# Designing a minibinder for S-adenosylmethionine decarboxylase proenzyme

The binder covers a broad face of β-sheet, where hydrophobic side chains lie among histidines and charged residues, along with the loops at its rim. This surface belongs to S-adenosylmethionine decarboxylase proenzyme from a candidate division WOR-3 bacterium, and the sequence shown may be one domain of that protein. Every structure and outcome here is a prediction, and none rests on a binding measurement.

Target: MADVYIRPKKTVHIVADFYGVKRDIISEVKKVKKILREAIEKAKLSIVGSRFFQFNPHGVTGIFLLKESHISIHTWPEYGYCAVDIFTCKDDKSALVAYDYLLKKLNPKKVKKRIMIREIWKK

Starting binder: HPFTIEEALKLFGSPEDIIARLKKYGPAPGSPRFANPENRKGFREFLDSVFDLMEEIQRKIEEAKQ

Predicted starting complex, target first:
Amino acid sequence: MADVYIRPKKTVHIVADFYGVKRDIISEVKKVKKILREAIEKAKLSIVGSRFFQFNPHGVTGIFLLKESHISIHTWPEYGYCAVDIFTCKDDKSALVAYDYLLKKLNPKKVKKRIMIREIWKK
Amino acid sequence: HPFTIEEALKLFGSPEDIIARLKKYGPAPGSPRFANPENRKGFREFLDSVFDLMEEIQRKIEEAKQ
Repeated sequence: MADVYIRPKKTVHIVADFYGVKRDIISEVKKVKKILREAIEKAKLSIVGSRFFQFNPHGVTGIFLLKESHISIHTWPEYGYCAVDIFTCKDDKSALVAYDYLLKKLNPKKVKKRIMIREIWKK
Repeated sequence: HPFTIEEALKLFGSPEDIIARLKKYGPAPGSPRFANPENRKGFREFLDSVFDLMEEIQRKIEEAKQ
């Protein structure tokens, strides 16, 4: 069965700091993984694998590997803080759709984000 | 035409690049979390498992071309 490969013409990289996030939604892997999976589905990105780690007593680090991308998150419930890293090669909208979903679900009081868009030329 | 394994690594990031990003945006070496040795060991094992997962995915992509 042939896989669909997307040849990127752009990359979109979002690195975001979310502050003032409620502790309960970022403390444990189950909730964080679900929120990330939902963001990926909303962005119509294809999952190829994932790994998550649960810190004791709380806090999460996780990554989804996608056909054209990856998305990772690190949470500090004790500070109400998340570091989010979204990198896509699919198109110019998918990373923003995923980002907007995370913004809605995590509902931070303050956000610092950086977005880099790079154009890739084929020879 | 599908990407080669090497081309895919350059577009999606090598295992080494992904590990570096996870370290960069994750807990710093002096983080209070790493006072707990279970957290230190677990995070190191997590990074290793991400690396192994990426290698497994690359093998599956290569096998699908045959």

The binder has 66 residues and three helices. Each step makes one edit to the binder and compares it with the working design, meaning the best version so far. An edit is carried forward only if it is predicted to be an improvement.

## The middle of the sheet

Step 1. Does L22F, in helix 2, help or hurt?

Result: It is predicted to hurt. Binder L22 rests against the target's I63 and H74. Phenylalanine keeps both and reaches target T61 too, but binder I18 loses target H70. The larger ring may prop the helix away from the sheet, so L22 stays.

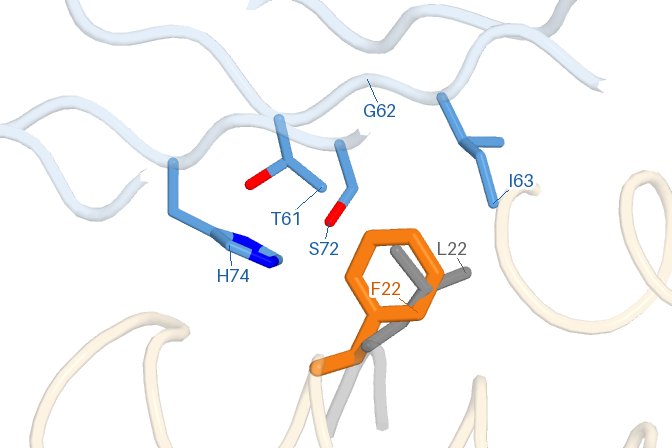
L22F near target T61, I63 and H74, with the old side chain in gray, the new one in orange and target residues in blue. Here and below, any dashes link polar atoms that lie close in one sampled model; some don't hold up in repeat predictions, and the text doesn't count them.

Step 2. Does L53W, in helix 3, favour binding or disfavour it?

Result: The prediction disfavours it. Tryptophan meets the same target residues as leucine: G49, S50, R51 and L65. Along the helix, however, binder F46, V50 and I57 lose target G62, I63 and V48, respectively. The bulky indole probably keeps its neighbours from settling onto the surface.

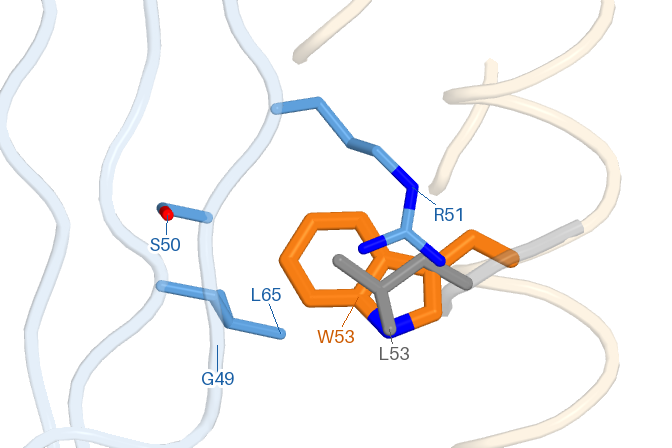
L53W beside target G49, S50, R51 and L65.

Step 3. Is the L22N variant predicted to be the better binder?

Result: No, it is predicted to be worse. Asparagine makes no lasting contact where leucine meets the target's I63 and H74, and binder I18 again loses target H70. A shorter, polar side chain seems a poor partner for the hydrocarbon surface of target I63.

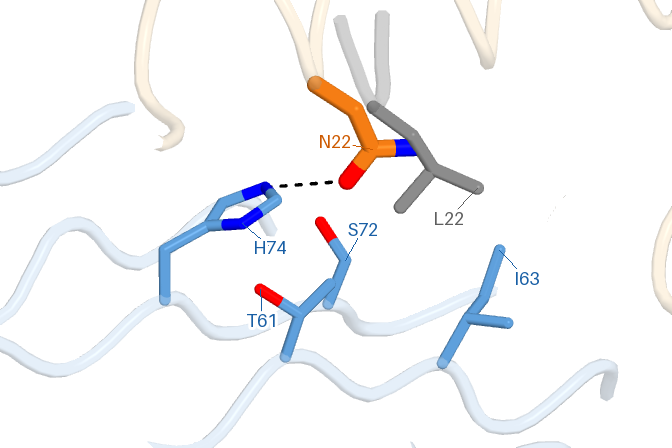
L22N with target T61, I63, S72 and H74.

## Along helix 3 and the end of helix 2

Step 4. Does K65F, at the far end of helix 3, help or hurt?

Result: It is predicted to help, and it joins the working design. Neither lysine nor phenylalanine holds a contact with the target here. Near the binder's other end, the P2 backbone gains a hydrogen bond to target R7, E7 forms a salt bridge with that arginine, and F3 meets target Y5. Binder F46 loses target G62. The benefit appears indirect, and the contacts do not show how the edit produces it.

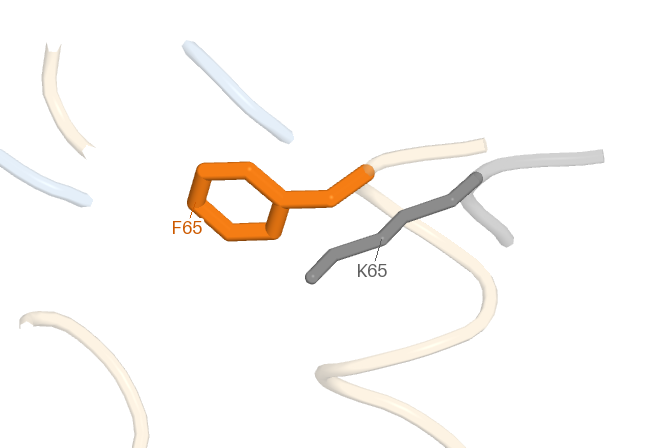
K65F, with no target residue close enough to be drawn.

Step 5. Does Y25I, in helix 2, favour binding or disfavour it?

Result: The model disfavours it. Binder Y25 lies against the target's V15 and D85. Isoleucine meets target H74 instead, while binder L22 loses that histidine and F46 regains target G62. A branched, wholly nonpolar side chain may suit this partly polar spot poorly and disturb its neighbour.

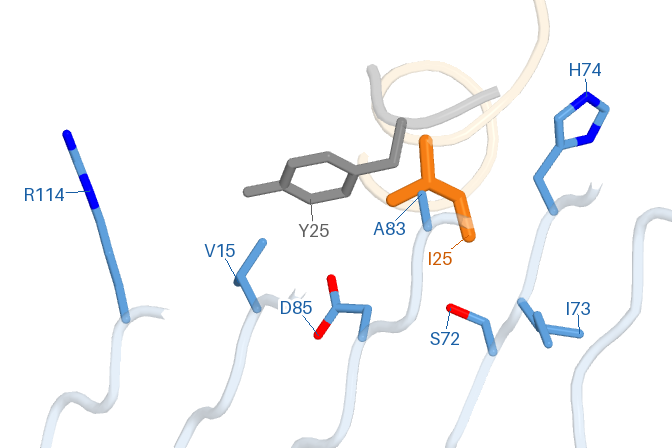
Y25I among target residues including V15, H74, A83 and D85.

Step 6. Is the K41R variant, altered in helix 3, expected to bind better?

Result: No, it is predicted to be comparable, so K41 remains. Neither side chain engages the target consistently. Exchanging one long, positive residue for another away from the interface gives little reason for a change.

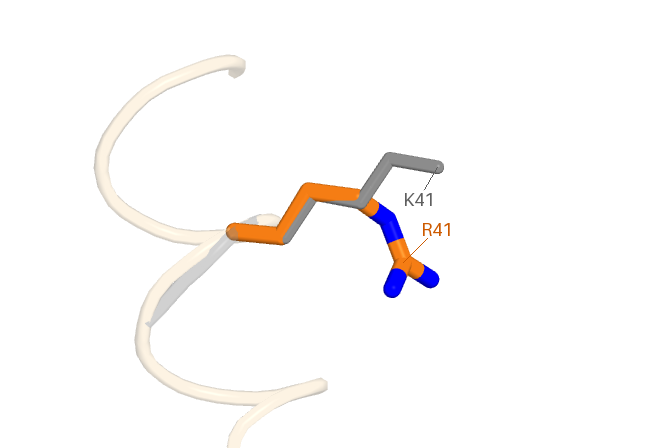
K41R, with no target residue near enough to be shown.

Step 7. Does I57R, in helix 3, help or hurt?

Result: Neither, by prediction. Arginine keeps the isoleucine's contacts with target V48 and L65 and adds hydrogen bonds to the backbone of target L66 and S69.

The binder's opening stretch also rearranges. Its F3 gains target I6, and its F12 trades target L65 for Y5 and E68, while binder E7 and L11 lose target W121 and C89, respectively. Gains and losses may cancel, and the working design keeps I57.

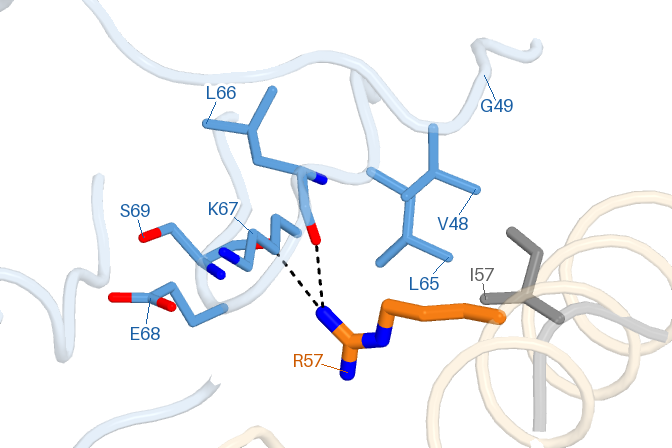
I57R near target V48, L65, L66 and S69.

Step 8. Does S49E, in helix 3, favour binding or disfavour it?

Result: Neither, the prediction suggests. Binder S49 forms a hydrogen bond with the target's R51. Glutamate lies against that arginine without forming a salt bridge, and binder Y25 loses target D85. Bringing opposite charges together offers no evident advantage here, and the edit is set aside.

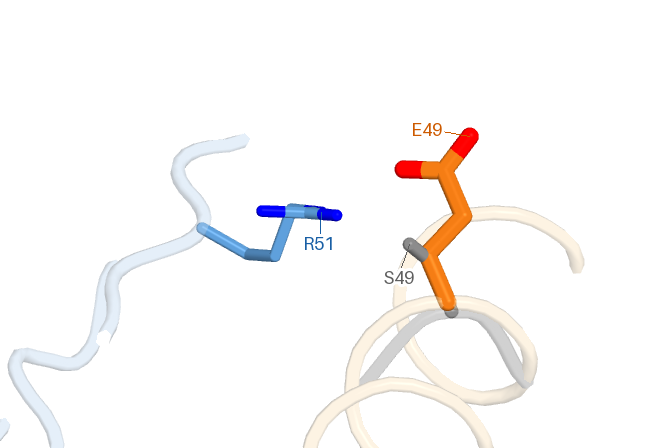
S49E next to target R51.

## Helix 2, its adjoining loop and the helix 3 tail

Step 9. Is the I18V variant, altered in helix 2, predicted to be the better binder?

Result: Yes, it is predicted to be better, and the working design now carries both K65F and I18V. Valine touches the target's H70 just as isoleucine does, and the other contacts are unchanged. Being one carbon smaller, it may fit more comfortably against the histidine, though the contacts alone do not explain the gain.

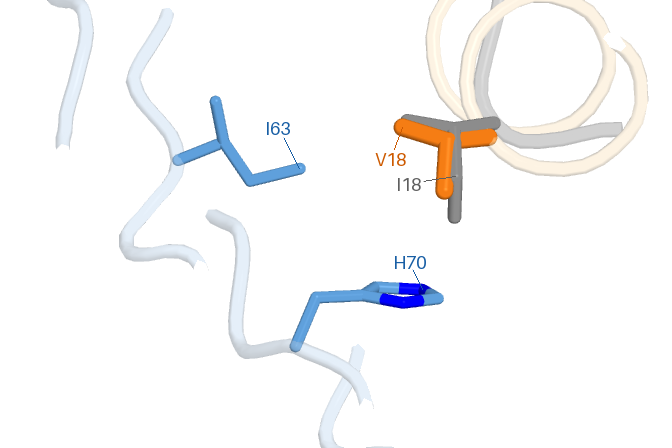
I18V beside target I63 and H70.

Step 10. Does G26A, in the loop after helix 2, help or hurt?

Result: It is expected to hurt. Glycine only grazes the target's H74 and W76, and alanine holds no contact. Binder P27 loses target W76, and binder Y25 shifts from target V15 to H74 and A83. Glycine permits backbone angles that other residues find costly, and this loop may depend on them.

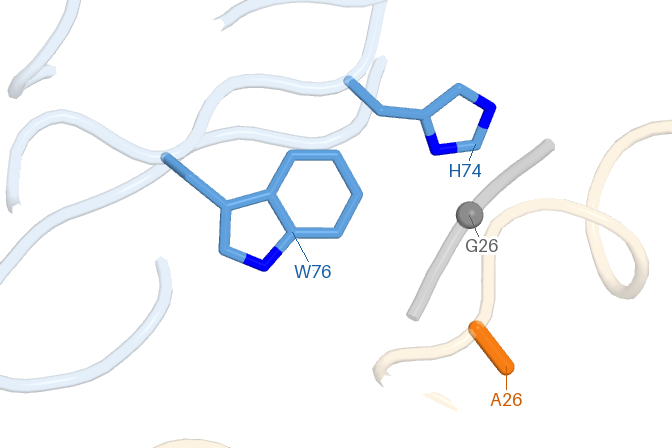
G26A near target H74 and W76.

Step 11. Does E62L, late in helix 3, favour binding or disfavour it?

Result: It is predicted to disfavour binding. Neither residue has a lasting contact with the target, yet the distant binder L11 loses its backbone-to-backbone hydrogen bond with target S69. Replacing a charge with a hydrophobic group might alter how the binder's helices sit together, but the contacts leave the cause unclear.

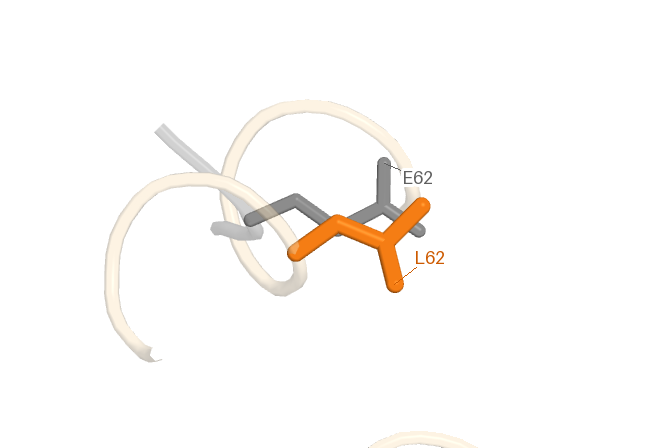
E62L, with no target residue close enough to appear.

## From the rim loops to the sheet

Step 12. Is the F12Y variant, altered in helix 1, expected to be the better binder?

Result: No, it is predicted to be worse. Binder F12 sits against the target's V48 and L65, whereas tyrosine only brushes these and nearby L66, K67 and S69. Binder L11 also loses target C89, W121 and its backbone-to-backbone bond with S69. The added hydroxyl probably fits this hydrophobic patch badly and displaces the end of the helix.

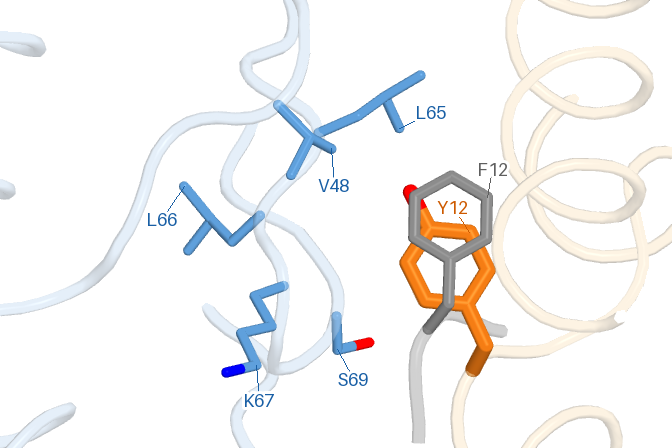
F12Y with target V48, L65, L66, K67 and S69.

Step 13. Does L11N, in helix 1, help or hurt?

Result: Neither, in the model, so L11 is retained. Asparagine gives up the leucine's contacts with target P8 and W121 but keeps C89 and the backbone hydrogen bonding to S69. Binder F3 loses target R7, and binder E7 loses both its salt bridge and its contact with target W121. This position may contribute more through its backbone than its side chain.

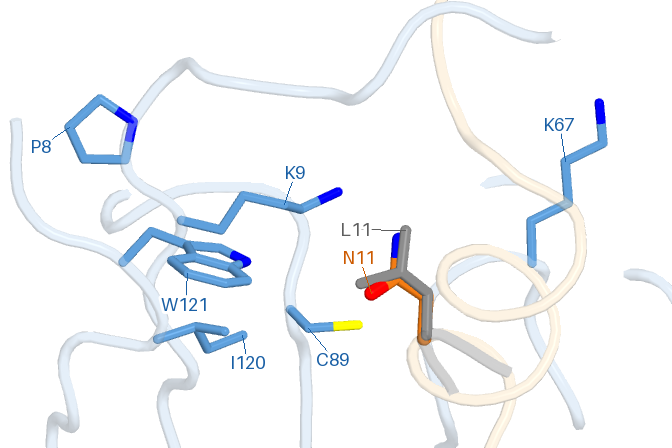
L11N among target residues including P8, C89, I120 and W121.

Step 14. Does G26S, in the loop after helix 2, favour binding or disfavour it?

Result: The prediction disfavours it. Serine loses the glycine's faint contact with target H74 and W76, and binder F3 loses target Y5. Small polar and small nonpolar replacements both fare worse, which suggests that the loop needs glycine's flexibility or its lack of a side chain.

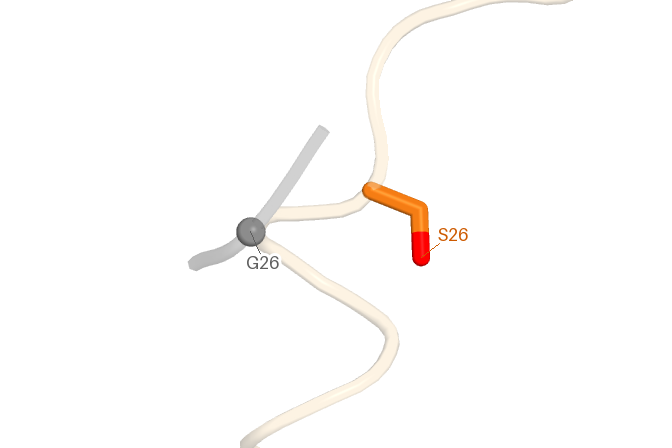
G26S with the old binder laid onto the new pose and no target residue close enough to be drawn.

Step 15. Is the L22A variant, altered in helix 2, predicted to bind better?

Result: No, it is predicted to be far worse. Alanine loses the leucine's contact with target I63 and only skims H74. Binder Y25 loses target D85, and binder L11 loses its backbone-to-backbone bond with target S69. Binder F12 trades target L65 for K67, while binder F3 gains target W121.

Trimming leucine probably leaves a gap that unsettles the wider interface. Taken with L22F and L22N, this points to a need for a medium-sized hydrophobic side chain.

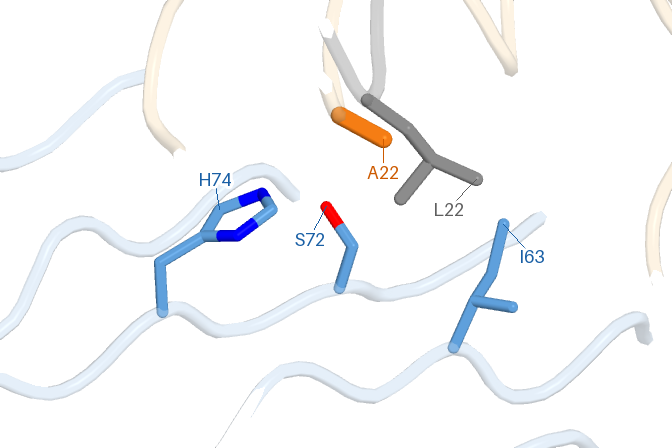
L22A beside target I63, S72 and H74.

Step 16. Does E7D, in helix 1, help or hurt?

Result: It is predicted to do neither, and the binder keeps E7. Glutamate touches the target's W121 and R7, forming a salt bridge with the latter. The shorter aspartate retains only the tryptophan contact. The bridge seems to add little, perhaps because water competes well for charges at the rim.

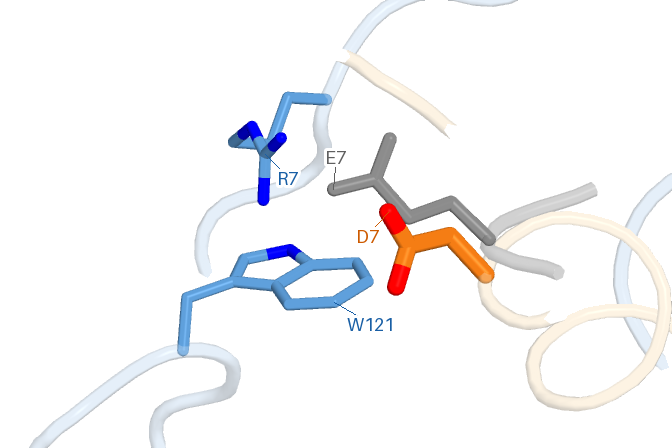
E7D with target R7 and W121.

Step 17. Does Y25S, in helix 2, favour binding or disfavour it?

Result: Neither, it seems from the prediction, so Y25 stays. Serine replaces the tyrosine's contacts at target V15 and D85 with a hydrogen bond to target H74. Binder V18, L22 and F43 lose target H70, I63 and F53, respectively.

The new bond may offset those losses. Since serine is tolerated and isoleucine is not, a hydroxyl may matter more here than a ring, although the two edits start from slightly different working designs.

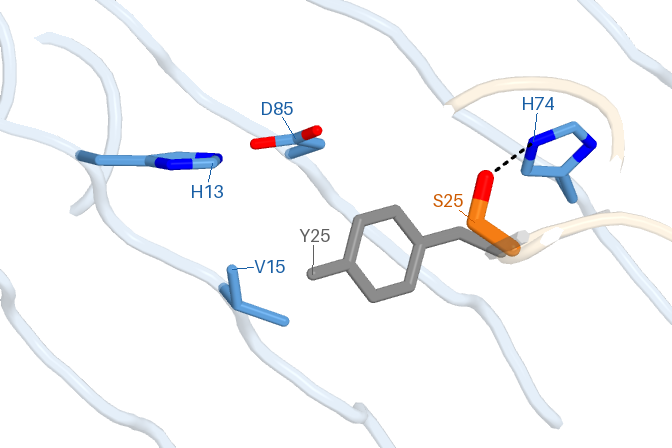
Y25S near target H13, V15, H74 and D85.

Step 18. Is the F3Y variant, altered in the binder's opening loop, predicted to be the better binder?

Result: No, it is predicted to be comparable and is not carried forward. Phenylalanine leans on the target's Y5 and R7, while tyrosine only grazes target E68. That so different a placement changes so little suggests these peripheral contacts are dispensable.

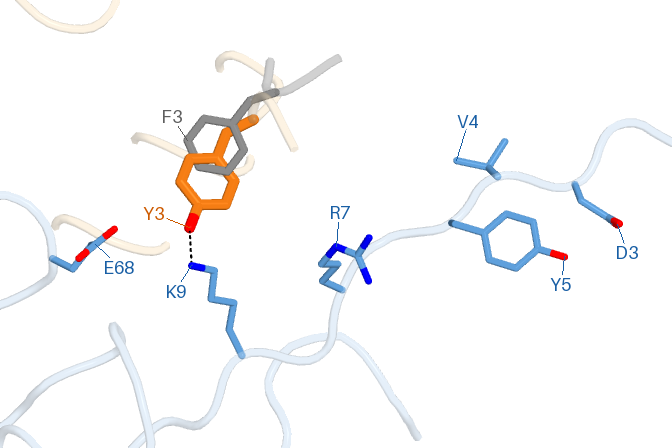
F3Y among target residues including Y5, R7 and E68.

## The whole interface

The best design carries I18V and K65F. It is predicted to bind better than the starting design, and its interface is modelled with confidence.

Final binder: HPFTIEEALKLFGSPEDVIARLKKYGPAPGSPRFANPENRKGFREFLDSVFDLMEEIQRKIEEAFQ

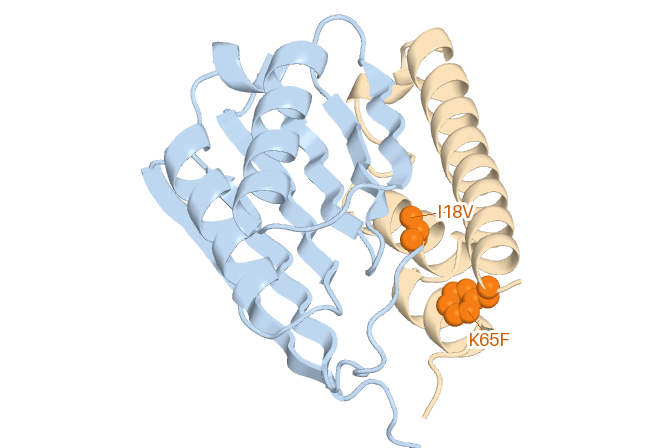
The final complex, with the target in pale blue, the binder in pale orange and the side chains that differ from the start as orange spheres.

## What this target wants from a binder

The predictions favour closely fitted hydrophobic side chains across the sheet. The clearest preference is for binder L22 against target I63 and H74. They also favour binder V18 against target H70, F12 against target V48 and L65, and L53 over target G49, R51 and L65. Glycine is preferred at binder position 26, while position 25 accepts tyrosine or serine.

Other modelled contacts go untested by any edit. Binder F43, F46 and V50 cover the target's R51, F52, F53, T61 and I63. Binder P27, R33, F34 and N39 gather around target F55, with R33 also forming a salt bridge to target E78.

Binder positions 3, 7, 11, 41, 49 and 57 tolerate the replacements tried, and added hydrogen bonds bring no predicted net gain. Away from the interface, the predictions favour F65 and E62 in the binder for unclear reasons.

What the predictions disfavour in the binder is a large ring at 22 or 53, a small or polar residue at 22, an added hydroxyl at 12, isoleucine at 25, leucine at 62, and even a small side chain at 26.